# Editing a nanobody against a streptococcal helix-turn-helix protein

The surface this nanobody covers is made mostly of helices, along with two short loops. It mixes polar side chains with a few leucines, and its loops offer backbone atoms for hydrogen bonding. It belongs to our target, a helix-turn-helix domain-containing protein from Streptococcus.

Target sequence: MNFFYEVKAKEWLSIIINDYYSQQKEKKINPDDNQALDNVKHYINDHLTTTIPQDLLAKIAMMSKTKLKNLFKFKYNMTITEYIQEQRMNLAEHLLTTTQLEIKEVANAVGYKSHSRFSSLFKKYIGVYPHELKKQTTLLSTRLPCDTCCNQTCQLQNNS

Starting nanobody: QVQLVESGGGLVQAGGSLRLSCAASGRTSSIYSMGWFRQAPGKERDIVAAIVLGGPFTYYADSVKGRFTISRDNAKNTVYLQMNSLKPEDTAVYYCNAYAGNPSTGRTYDSWGQGTQVTVSS

The predicted pose of the binder on its target:
């Protein structure tokens, strides 16, 4: 009956727990290395849809590639590649729900030439395939005002 | 969080021009895209234009292509919408939007301005 709200509550709890662990790990890293990791994440965010060489990220952090990879994984519990992929898929979801772009155009806009690769990653990080999200968004836009569309699917609510 | 301040709306005759501005403040380094949406009376809020800040991508709704131009001043964290050849159909409240990530948690969110009225008289 209220499966949607049960799934949403578990999702929220997971977010809170992950925030707590990330903050605790930050305390275990010296301040210069924390600032370097922050600079790397800001560079990634500012250049998200371009090719981002890890050698460049290491230079930005003033660390070896090995040290950067280990500290990033330690602090954020994901690799640099996974972080980039996740942020690209979040942007792709936003574009699919807010524009009339086709799935191929969205994939290209966030940096992927292979539609198959994009769709697999999208499913991995967003939880549904891009065509499923586009179908759900179309149904919502024809049925409900914006303030009620978030109650129908948990995956769509992560957009706003 | 990111805060957005819009300006530049007003009343203009058909065929005229307006330039909307949206200044972003707060945690602006994590903004992935910015854009403009509009809502006419009795209609849903629809995208007008967007710019992706991590690359050269821009998007325009079909109804405004060739007439509107979105641009960004990175030094001021400000996005502009140049609206030329305005039509009565462009009459709406225009909202600035920023889509941003939290680098500490990886979660994303939308920020919205308060909106600015654009009225195009025939």
């Amino acid at each position: 009956m209220n499966f949607f709200y049960e799934v949403k509550a578990k999702e929220w709890l997971s977010i809170i727990i992950n925030d707590y662990y990330s903050q605790q790990k930050e305390k275990k890293i010296n301040p210069d290395d924390n600032q370097a990791l922050d600079n790397v994440k800001h560079y990634i965010n500012d250049h998200l849809t371009t090719t981002i060489p890890q050698d460049l990220l290491a230079k930005i952090a003033m660390m070896s590639k090995t040290k950067l990879k280990n500290l990033f994984k330690f602090k954020y519990n994901m690799t640099i590649t996974e972080y980039i992929q996740e942020q690209r898929m979040n942007l792709a979801e936003h574009l699919l729900t807010t524009t009339q772009l086709e799935i191929k155009e969205v994939a290209n806009a966030v940096g992927y030439k292979s539609h198959s690769r994009f769709s697999s990653l999208f499913k991995k990080y967003i939880g549904v395939y891009p065509h499923e999200l586009k179908k759900q968004t179309t149904l919502l836009s024809t049925r409900l005002p914006c303030d009620t569309c978030c109650n129908q699917t948990c995956q769509l609510q992560n957009n706003s | 969080q990111v805060q957005l301040v819009e300006s530049g709306g007003g009343l203009v005759q058909a065929g005229g021009s307006l330039r909307l501005s949206c200044a972003a403040s707060g945690r602006t380094s994590s903004i992935y895209s910015m854009g403009w949406f509009r809502q006419a009376p009795g209609k849903e809020r629809d995208i007008v234009a967007a710019i992706v800040l991590g690359g050269p991508f821009t998007y325009y709704a079909d109804s405004v292509k060739g007439r509107f131009t979105i641009s960004r001043d990175n030094a001021k964290n400000t996005v502009y919408l140049q609206m030329n050849s305005l039509k009565p159909e462009d009459t709406a409240v225009y909202y600035c939007n920023a889509y941003a990530g939290n680098p500490s948690t990886g979660r994303t969110y939308d920020s919205w301005g308060q909106g600015t009225q654009v009225t195009v008289s025939s």

Residues are numbered sequentially along each chain, without an antibody numbering scheme. Every complex here is a computed model, and every binding outcome is a prediction rather than a measurement. Each variant makes one edit to the binder and is compared with the parent sequence, meaning the best design so far.

## 1. Tyr59→Leu

Q: In the binder's CDR2 loop, Tyr59 rests against target Thr99 and Leu101 and hydrogen-bonds to the backbone of Gln100. What does leucine do here?

A: It is predicted to weaken binding sharply, so tyrosine stays. The variant cannot be placed reliably on the target. Leucine may lack the reach for this packing, and it has no hydroxyl for the hydrogen bond.

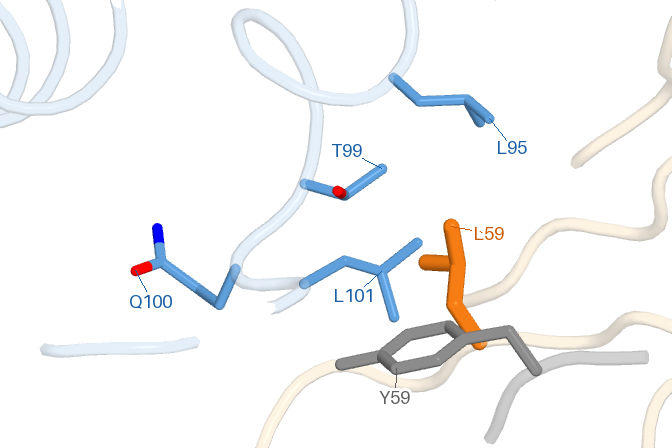
Tyr59→Leu, with the old side chain in gray, the new one in orange, and target Leu95, Thr99, Gln100 and Leu101 in blue. Each close-up shows one of several predicted models, with close polar atoms joined by dashes; the discussion ignores those that don't recur across predictions.

## 2. Gly54→Asp

Q: The backbone of Gly54, also in CDR2, hydrogen-bonds to target Thr49. What happens with aspartate?

A: Predicted binding is much weaker, and the edit is dropped. No dependable binding arrangement emerges. A charged side chain may be hard to fit where the backbone approaches the target so closely.

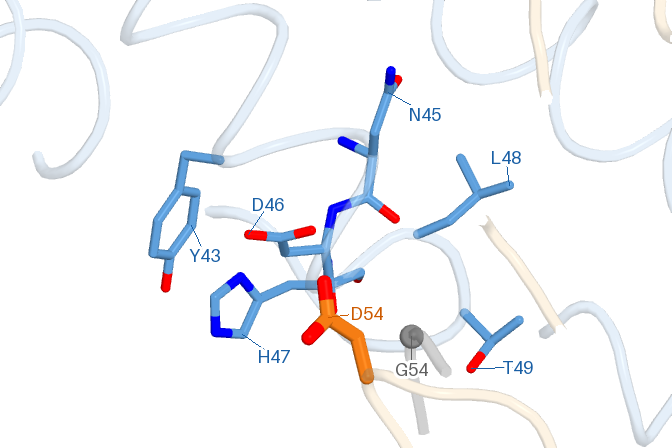
Gly54→Asp, overlaid on the parent's pose, near target Asn45, Asp46, His47, Leu48 and Thr49.

## 3. Tyr32→Leu

Q: Tyr32 in CDR1 touches target Asn45, Leu48 and Gln87, with a hydrogen bond to the last. How does leucine compare?

A: It is predicted to strengthen binding greatly, and this variant becomes the parent sequence. Leu32 meets target Leu91, the binder shifts, and its Gly54 gains backbone-to-backbone hydrogen bonds with target Leu48 and Thr49. The smaller side chain probably lets CDR2 settle against the target while making a hydrophobic contact of its own.

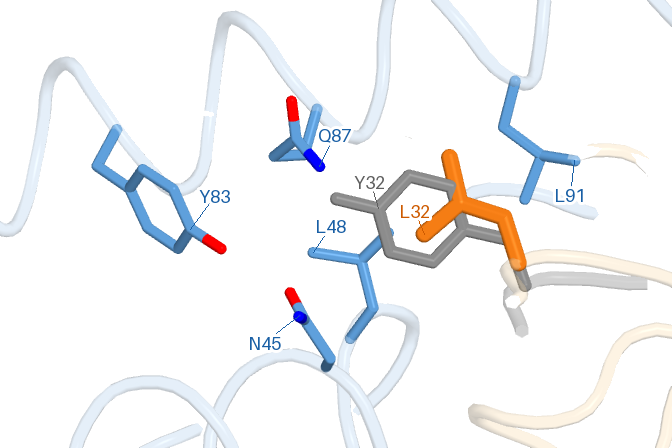
Tyr32→Leu among target Asn45, Leu48, Tyr83, Gln87 and Leu91.

## 4. Tyr99→Thr

Q: Tyr99 in CDR3 lies against target Asn90 and His94 and hydrogen-bonds to the Asn90 backbone. What if it becomes threonine?

A: The edit is predicted to weaken binding severely and is set aside. The binder's position becomes uncertain. Threonine also has a hydroxyl, but is probably too short to put it in the same place.

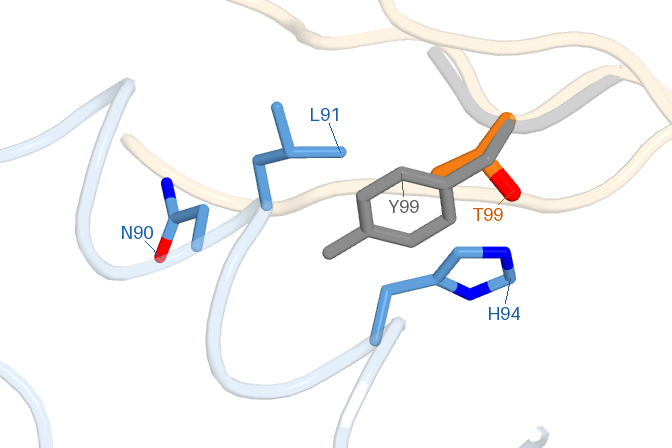
Tyr99→Thr, overlaid on the parent's pose, beside target Asn90, Leu91 and His94.

## 5. Tyr59→Val

Q: Binder Tyr59 still contacts target Thr99, Leu101 and the Gln100 backbone. How does valine fare?

A: Modelled binding weakens greatly, so Tyr59 remains. Valine touches Thr99 and Leu101 but cannot make the hydrogen bond. The binder moves, losing its Ser29 bond to target His42 and its Ile47 contact with target Thr98. Together with the leucine variant, this suggests that hydrophobicity alone is insufficient here.

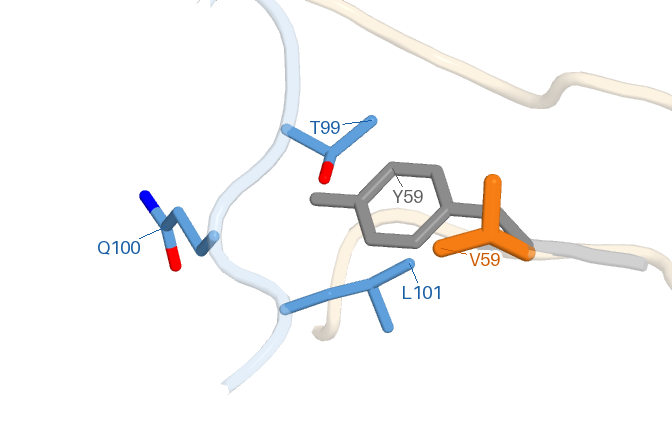
Tyr59→Val beside target Thr99, Gln100 and Leu101.

## 6. Gly54→Asp

Q: With Leu32 in the binder, Gly54 bonds to the backbone of target Leu48 and Thr49. What does aspartate do in this setting?

A: It is again predicted to weaken binding sharply, and glycine stays. The model finds no trustworthy placement, consistent with a loop that needs glycine's small size or unusual backbone freedom.

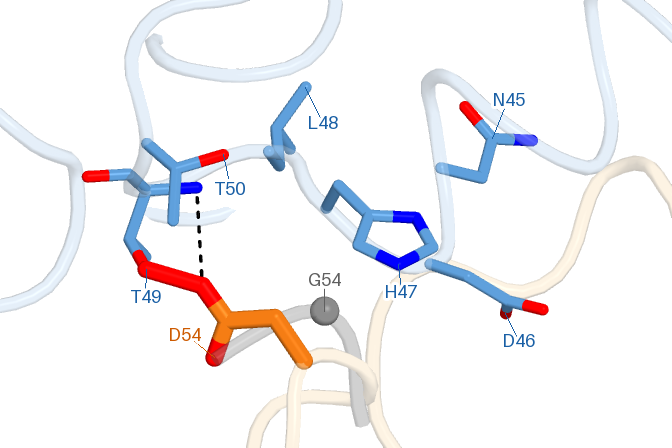
Gly54→Asp with the target stretch from Asn45 to Thr50.

## 7. Ser29→Thr

Q: Ser29 in CDR1 touches and hydrogen-bonds to target His42, while its backbone bonds to target Asn45. What changes with threonine?

A: Predicted binding is about the same, and the parent sequence is kept. Thr29 still touches His42 but makes neither hydrogen bond, which suggests those bonds contribute little on balance.

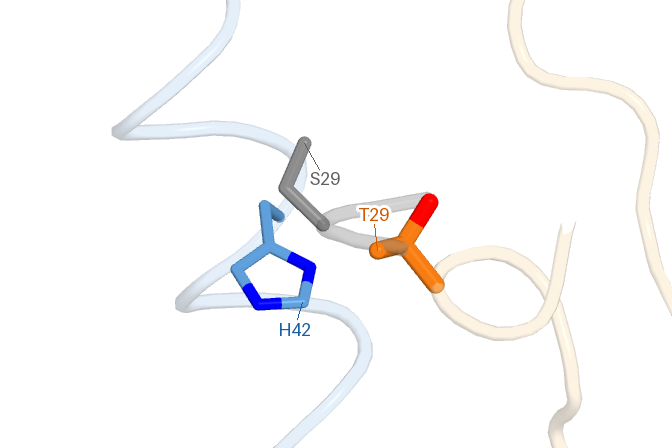
Ser29→Thr next to target His42.

## 8. Gly54→Ser

Q: What happens when serine replaces binder Gly54, the backbone partner of target Leu48 and Thr49?

A: The edit is predicted to weaken binding and is not kept. In a shifted pose, Ser54 touches target His47 and Leu48 and hydrogen-bonds to Thr49, but the backbone pairing is gone. Even a small side chain seems to disturb that close fit.

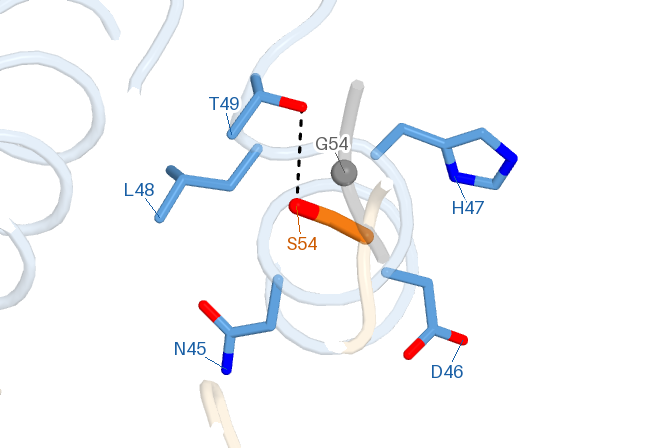
Gly54→Ser with target Asn45, Asp46, His47, Leu48 and Thr49.

## 9. Ser29→Phe

Q: Binder Ser29 hydrogen-bonds with target His42 and Asn45. What is the effect of phenylalanine?

A: Binding is expected to weaken substantially, so serine stays. Phe29 only grazes His42 and makes neither bond. Since threonine gives up the same bonds without an evident cost, the ring's bulk is the likelier problem.

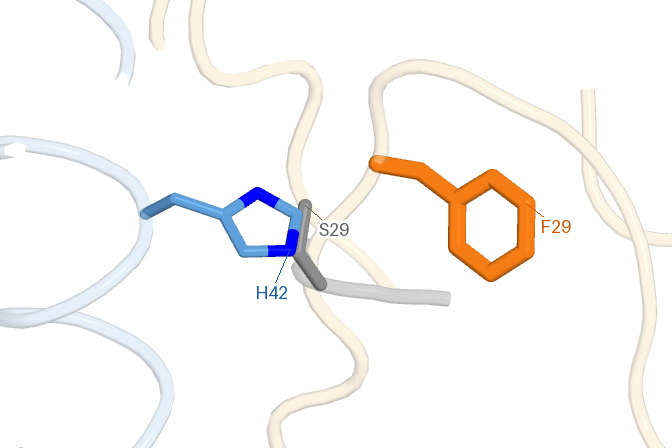
Ser29→Phe near target His42, with the parent binder overlaid on the new pose.

## 10. Leu32→Phe

Q: Binder Leu32 sits against target Leu91. How does phenylalanine compare?

A: It is predicted to weaken binding greatly, and leucine is retained. The ring contacts target Asn45, Leu48 and Gln87, as tyrosine does in the starting design. The binder shifts, and its Gly54 loses the backbone bond to Leu48. Both aromatic residues appear to favor a less productive seating.

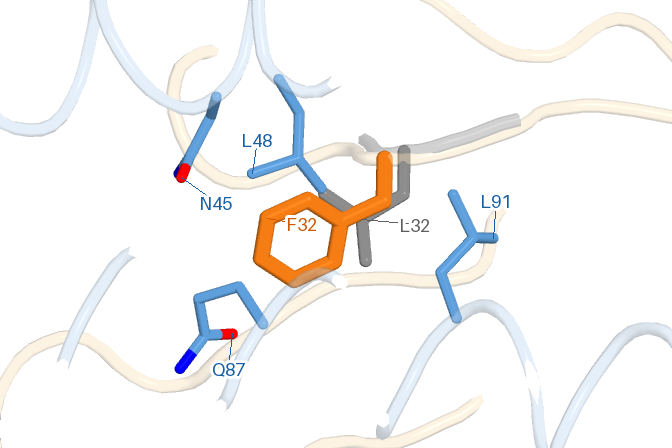
Leu32→Phe among target Asn45, Leu48, Gln87 and Leu91.

## 11. Pro103→Ala

Q: Pro103 in CDR3 leans on target Tyr83. What does alanine change?

A: Predicted binding is essentially unchanged, and the parent sequence stands. Alanine keeps the Tyr83 contact, although the binder moves and its Ser29 loses the hydrogen bond to target His42. Proline's rigid ring seems dispensable here.

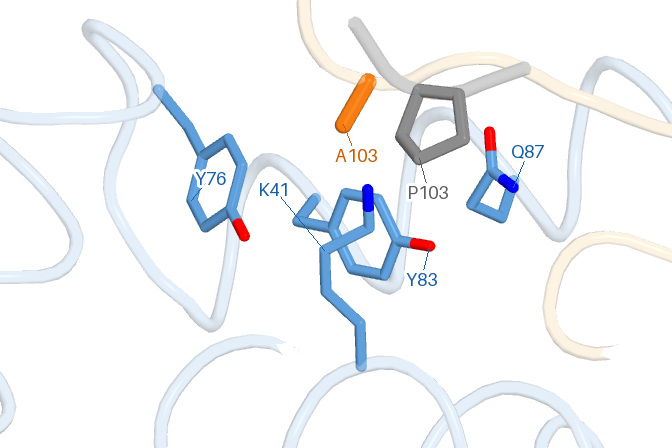
Pro103→Ala with target Lys41, Tyr76, Tyr83 and Gln87.

## 12. Leu53→Gln

Q: Leu53 in CDR2 only brushes target Asp46. What happens with glutamine?

A: The edit is predicted to weaken binding and is left behind. Gln53 hydrogen-bonds to Asp46, and binder Ser104 gains a bond to target Ser22. These added contacts do not explain the result.

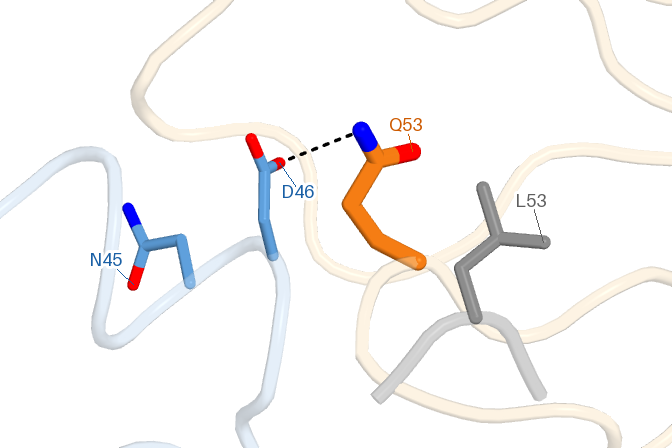
Leu53→Gln near target Asn45 and Asp46.

## 13. Gly55→Arg

Q: Gly55 in CDR2 makes faint contact with target Thr49. How does arginine fare?

A: Computed binding is far weaker, so glycine remains. Arg55 lies against Thr49 and bonds to the backbone of target Asn108. The repositioned binder gains contacts with target Leu95 and Asn90, but its Ile47 leaves target Thr99 and its Gly54 loses both backbone-to-backbone bonds. Those losses probably outweigh the gains.

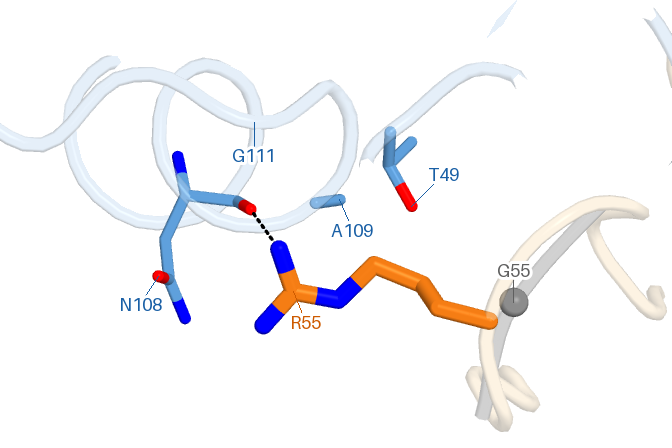
Gly55→Arg with target Thr49, Asn108, Ala109 and Gly111.

## 14. Gly101→Arg

Q: Gly101 in CDR3 makes faint contact with target Gln87. How does arginine fare here?

A: It is predicted to strengthen binding, and the edit joins the parent sequence. The pose adjusts and Arg101 hydrogen-bonds to Gln87. It also comes near target Lys41, another positive charge, so the new bond and seating presumably outweigh any repulsion.

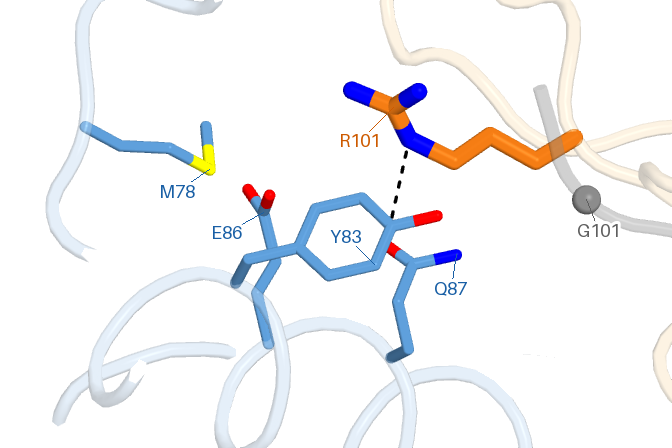
Gly101→Arg with target Met78, Tyr83, Glu86 and Gln87.

## 15. Val52→Ala

Q: Val52 in CDR2 nestles against target Leu91. What if it becomes alanine?

A: Predicted binding weakens sharply, and valine is kept. The modelled complex has no reliable arrangement. Valine's two extra carbons may be needed to cover Leu91 or to support the shape of CDR2.

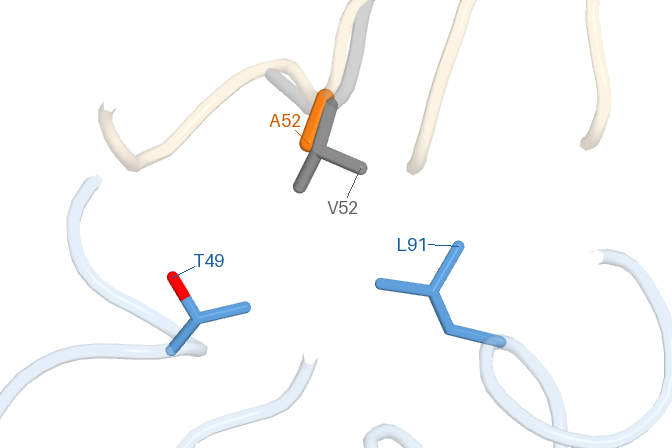
Val52→Ala, overlaid on the parent's pose, near target Thr49 and Leu91.

## 16. Tyr99→Trp

Q: Binder Tyr99 contacts target Asn90 and His94 and bonds to the Asn90 backbone. What does tryptophan do?

A: It is predicted to weaken binding severely, so tyrosine stays. The binder cannot be positioned with confidence. With threonine also disfavored, the site seems to need tyrosine's particular combination of ring size and hydroxyl.

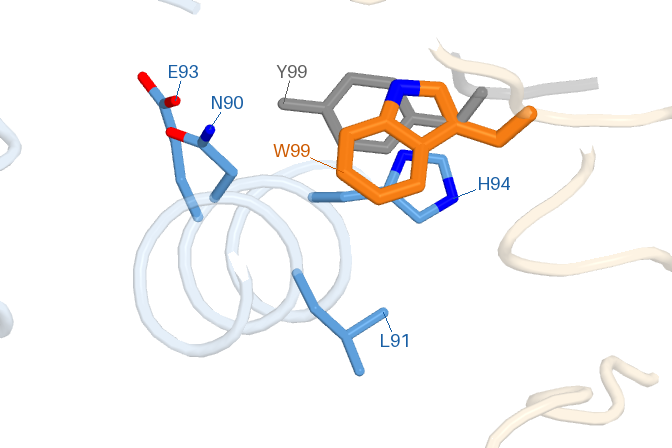
Tyr99→Trp beside target Asn90, Leu91, Glu93 and His94.

## 17. Ser33→Asn

Q: Ser33 in CDR1 lightly touches target Leu91 and His94. What changes with asparagine?

A: Binding is expected to be much weaker, and the edit is dropped. Asn33 presses on Leu91 and hydrogen-bonds to His94. Binder Asp110 also bonds to His94, and binder Arg101 gains a salt bridge with target Glu86. The contacts leave this outcome unexplained.

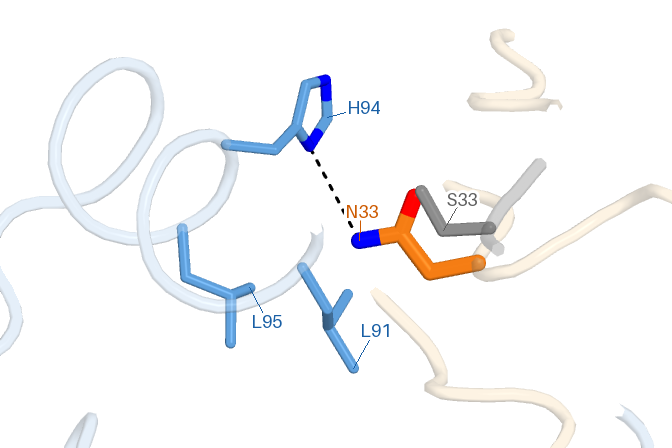
Ser33→Asn beside target Leu91, His94 and Leu95.

## 18. Phe57→Ser

Q: Phe57 in CDR2 lies across target Leu101 and Ala109. What is the effect of serine?

A: The edit is predicted to weaken binding greatly and is not adopted. Ser57 still reaches Ala109 but loses Leu101, while binder Tyr59 gains a contact with target Gln100. A small polar residue probably leaves this hydrophobic patch poorly covered.

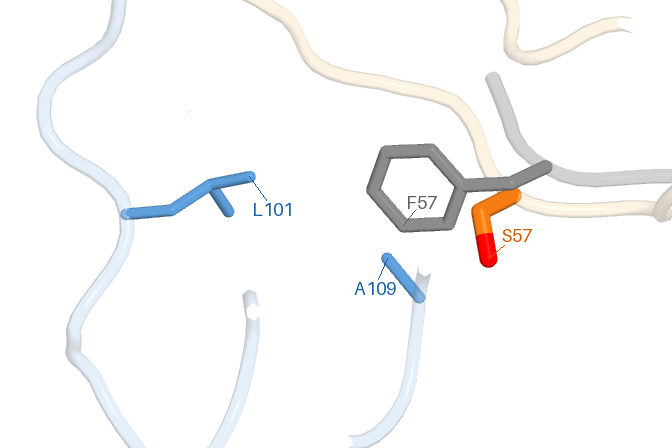
Phe57→Ser beside target Leu101 and Ala109.

## What this target wants from a binder

The best design carries Tyr32→Leu and Gly101→Arg. It is predicted to bind much more strongly than the starting nanobody, and its interface is modelled with confidence.

Final sequence: QVQLVESGGGLVQAGGSLRLSCAASGRTSSILSMGWFRQAPGKERDIVAAIVLGGPFTYYADSVKGRFTISRDNAKNTVYLQMNSLKPEDTAVYYCNAYARNPSTGRTYDSWGQGTQVTVSS

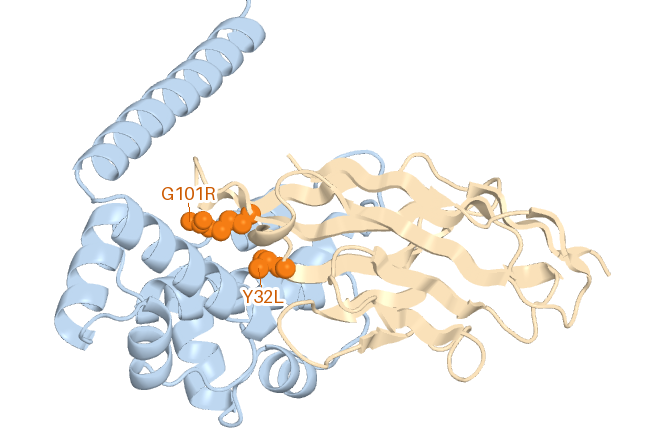
The final complex, with the target in pale blue, the binder in pale orange, and the side chains from Tyr32→Leu and Gly101→Arg as orange spheres.

The predictions favor a binder whose CDR2 backbone pairs with target Leu48 and Thr49. That fit appears to depend on glycines at binder positions 54 and 55, and on leucine rather than an aromatic ring at 32. Nearby, they favor hydrophobic cover, with binder Val52 on target Leu91 and binder Phe57 on target Leu101 and Ala109. Framework residues Phe37 and Ile47 also touch target Thr98, though no variant tests them.

Binder positions 59 and 99 favor tyrosine, which both packs against the target and hydrogen-bonds to its backbone. Arginine is preferred to glycine at binder position 101, where it reaches target Gln87. There is some latitude at binder position 29, for serine or threonine, and at 103, for proline or alanine.

The predictions argue against shrinking the binder's hydrophobic anchors, replacing either of those tyrosines, putting a bulky ring at 29, or swapping Ser33 or Leu53 for the amides tried here. They favor preserving the close backbone fit over simply adding hydrogen bonds.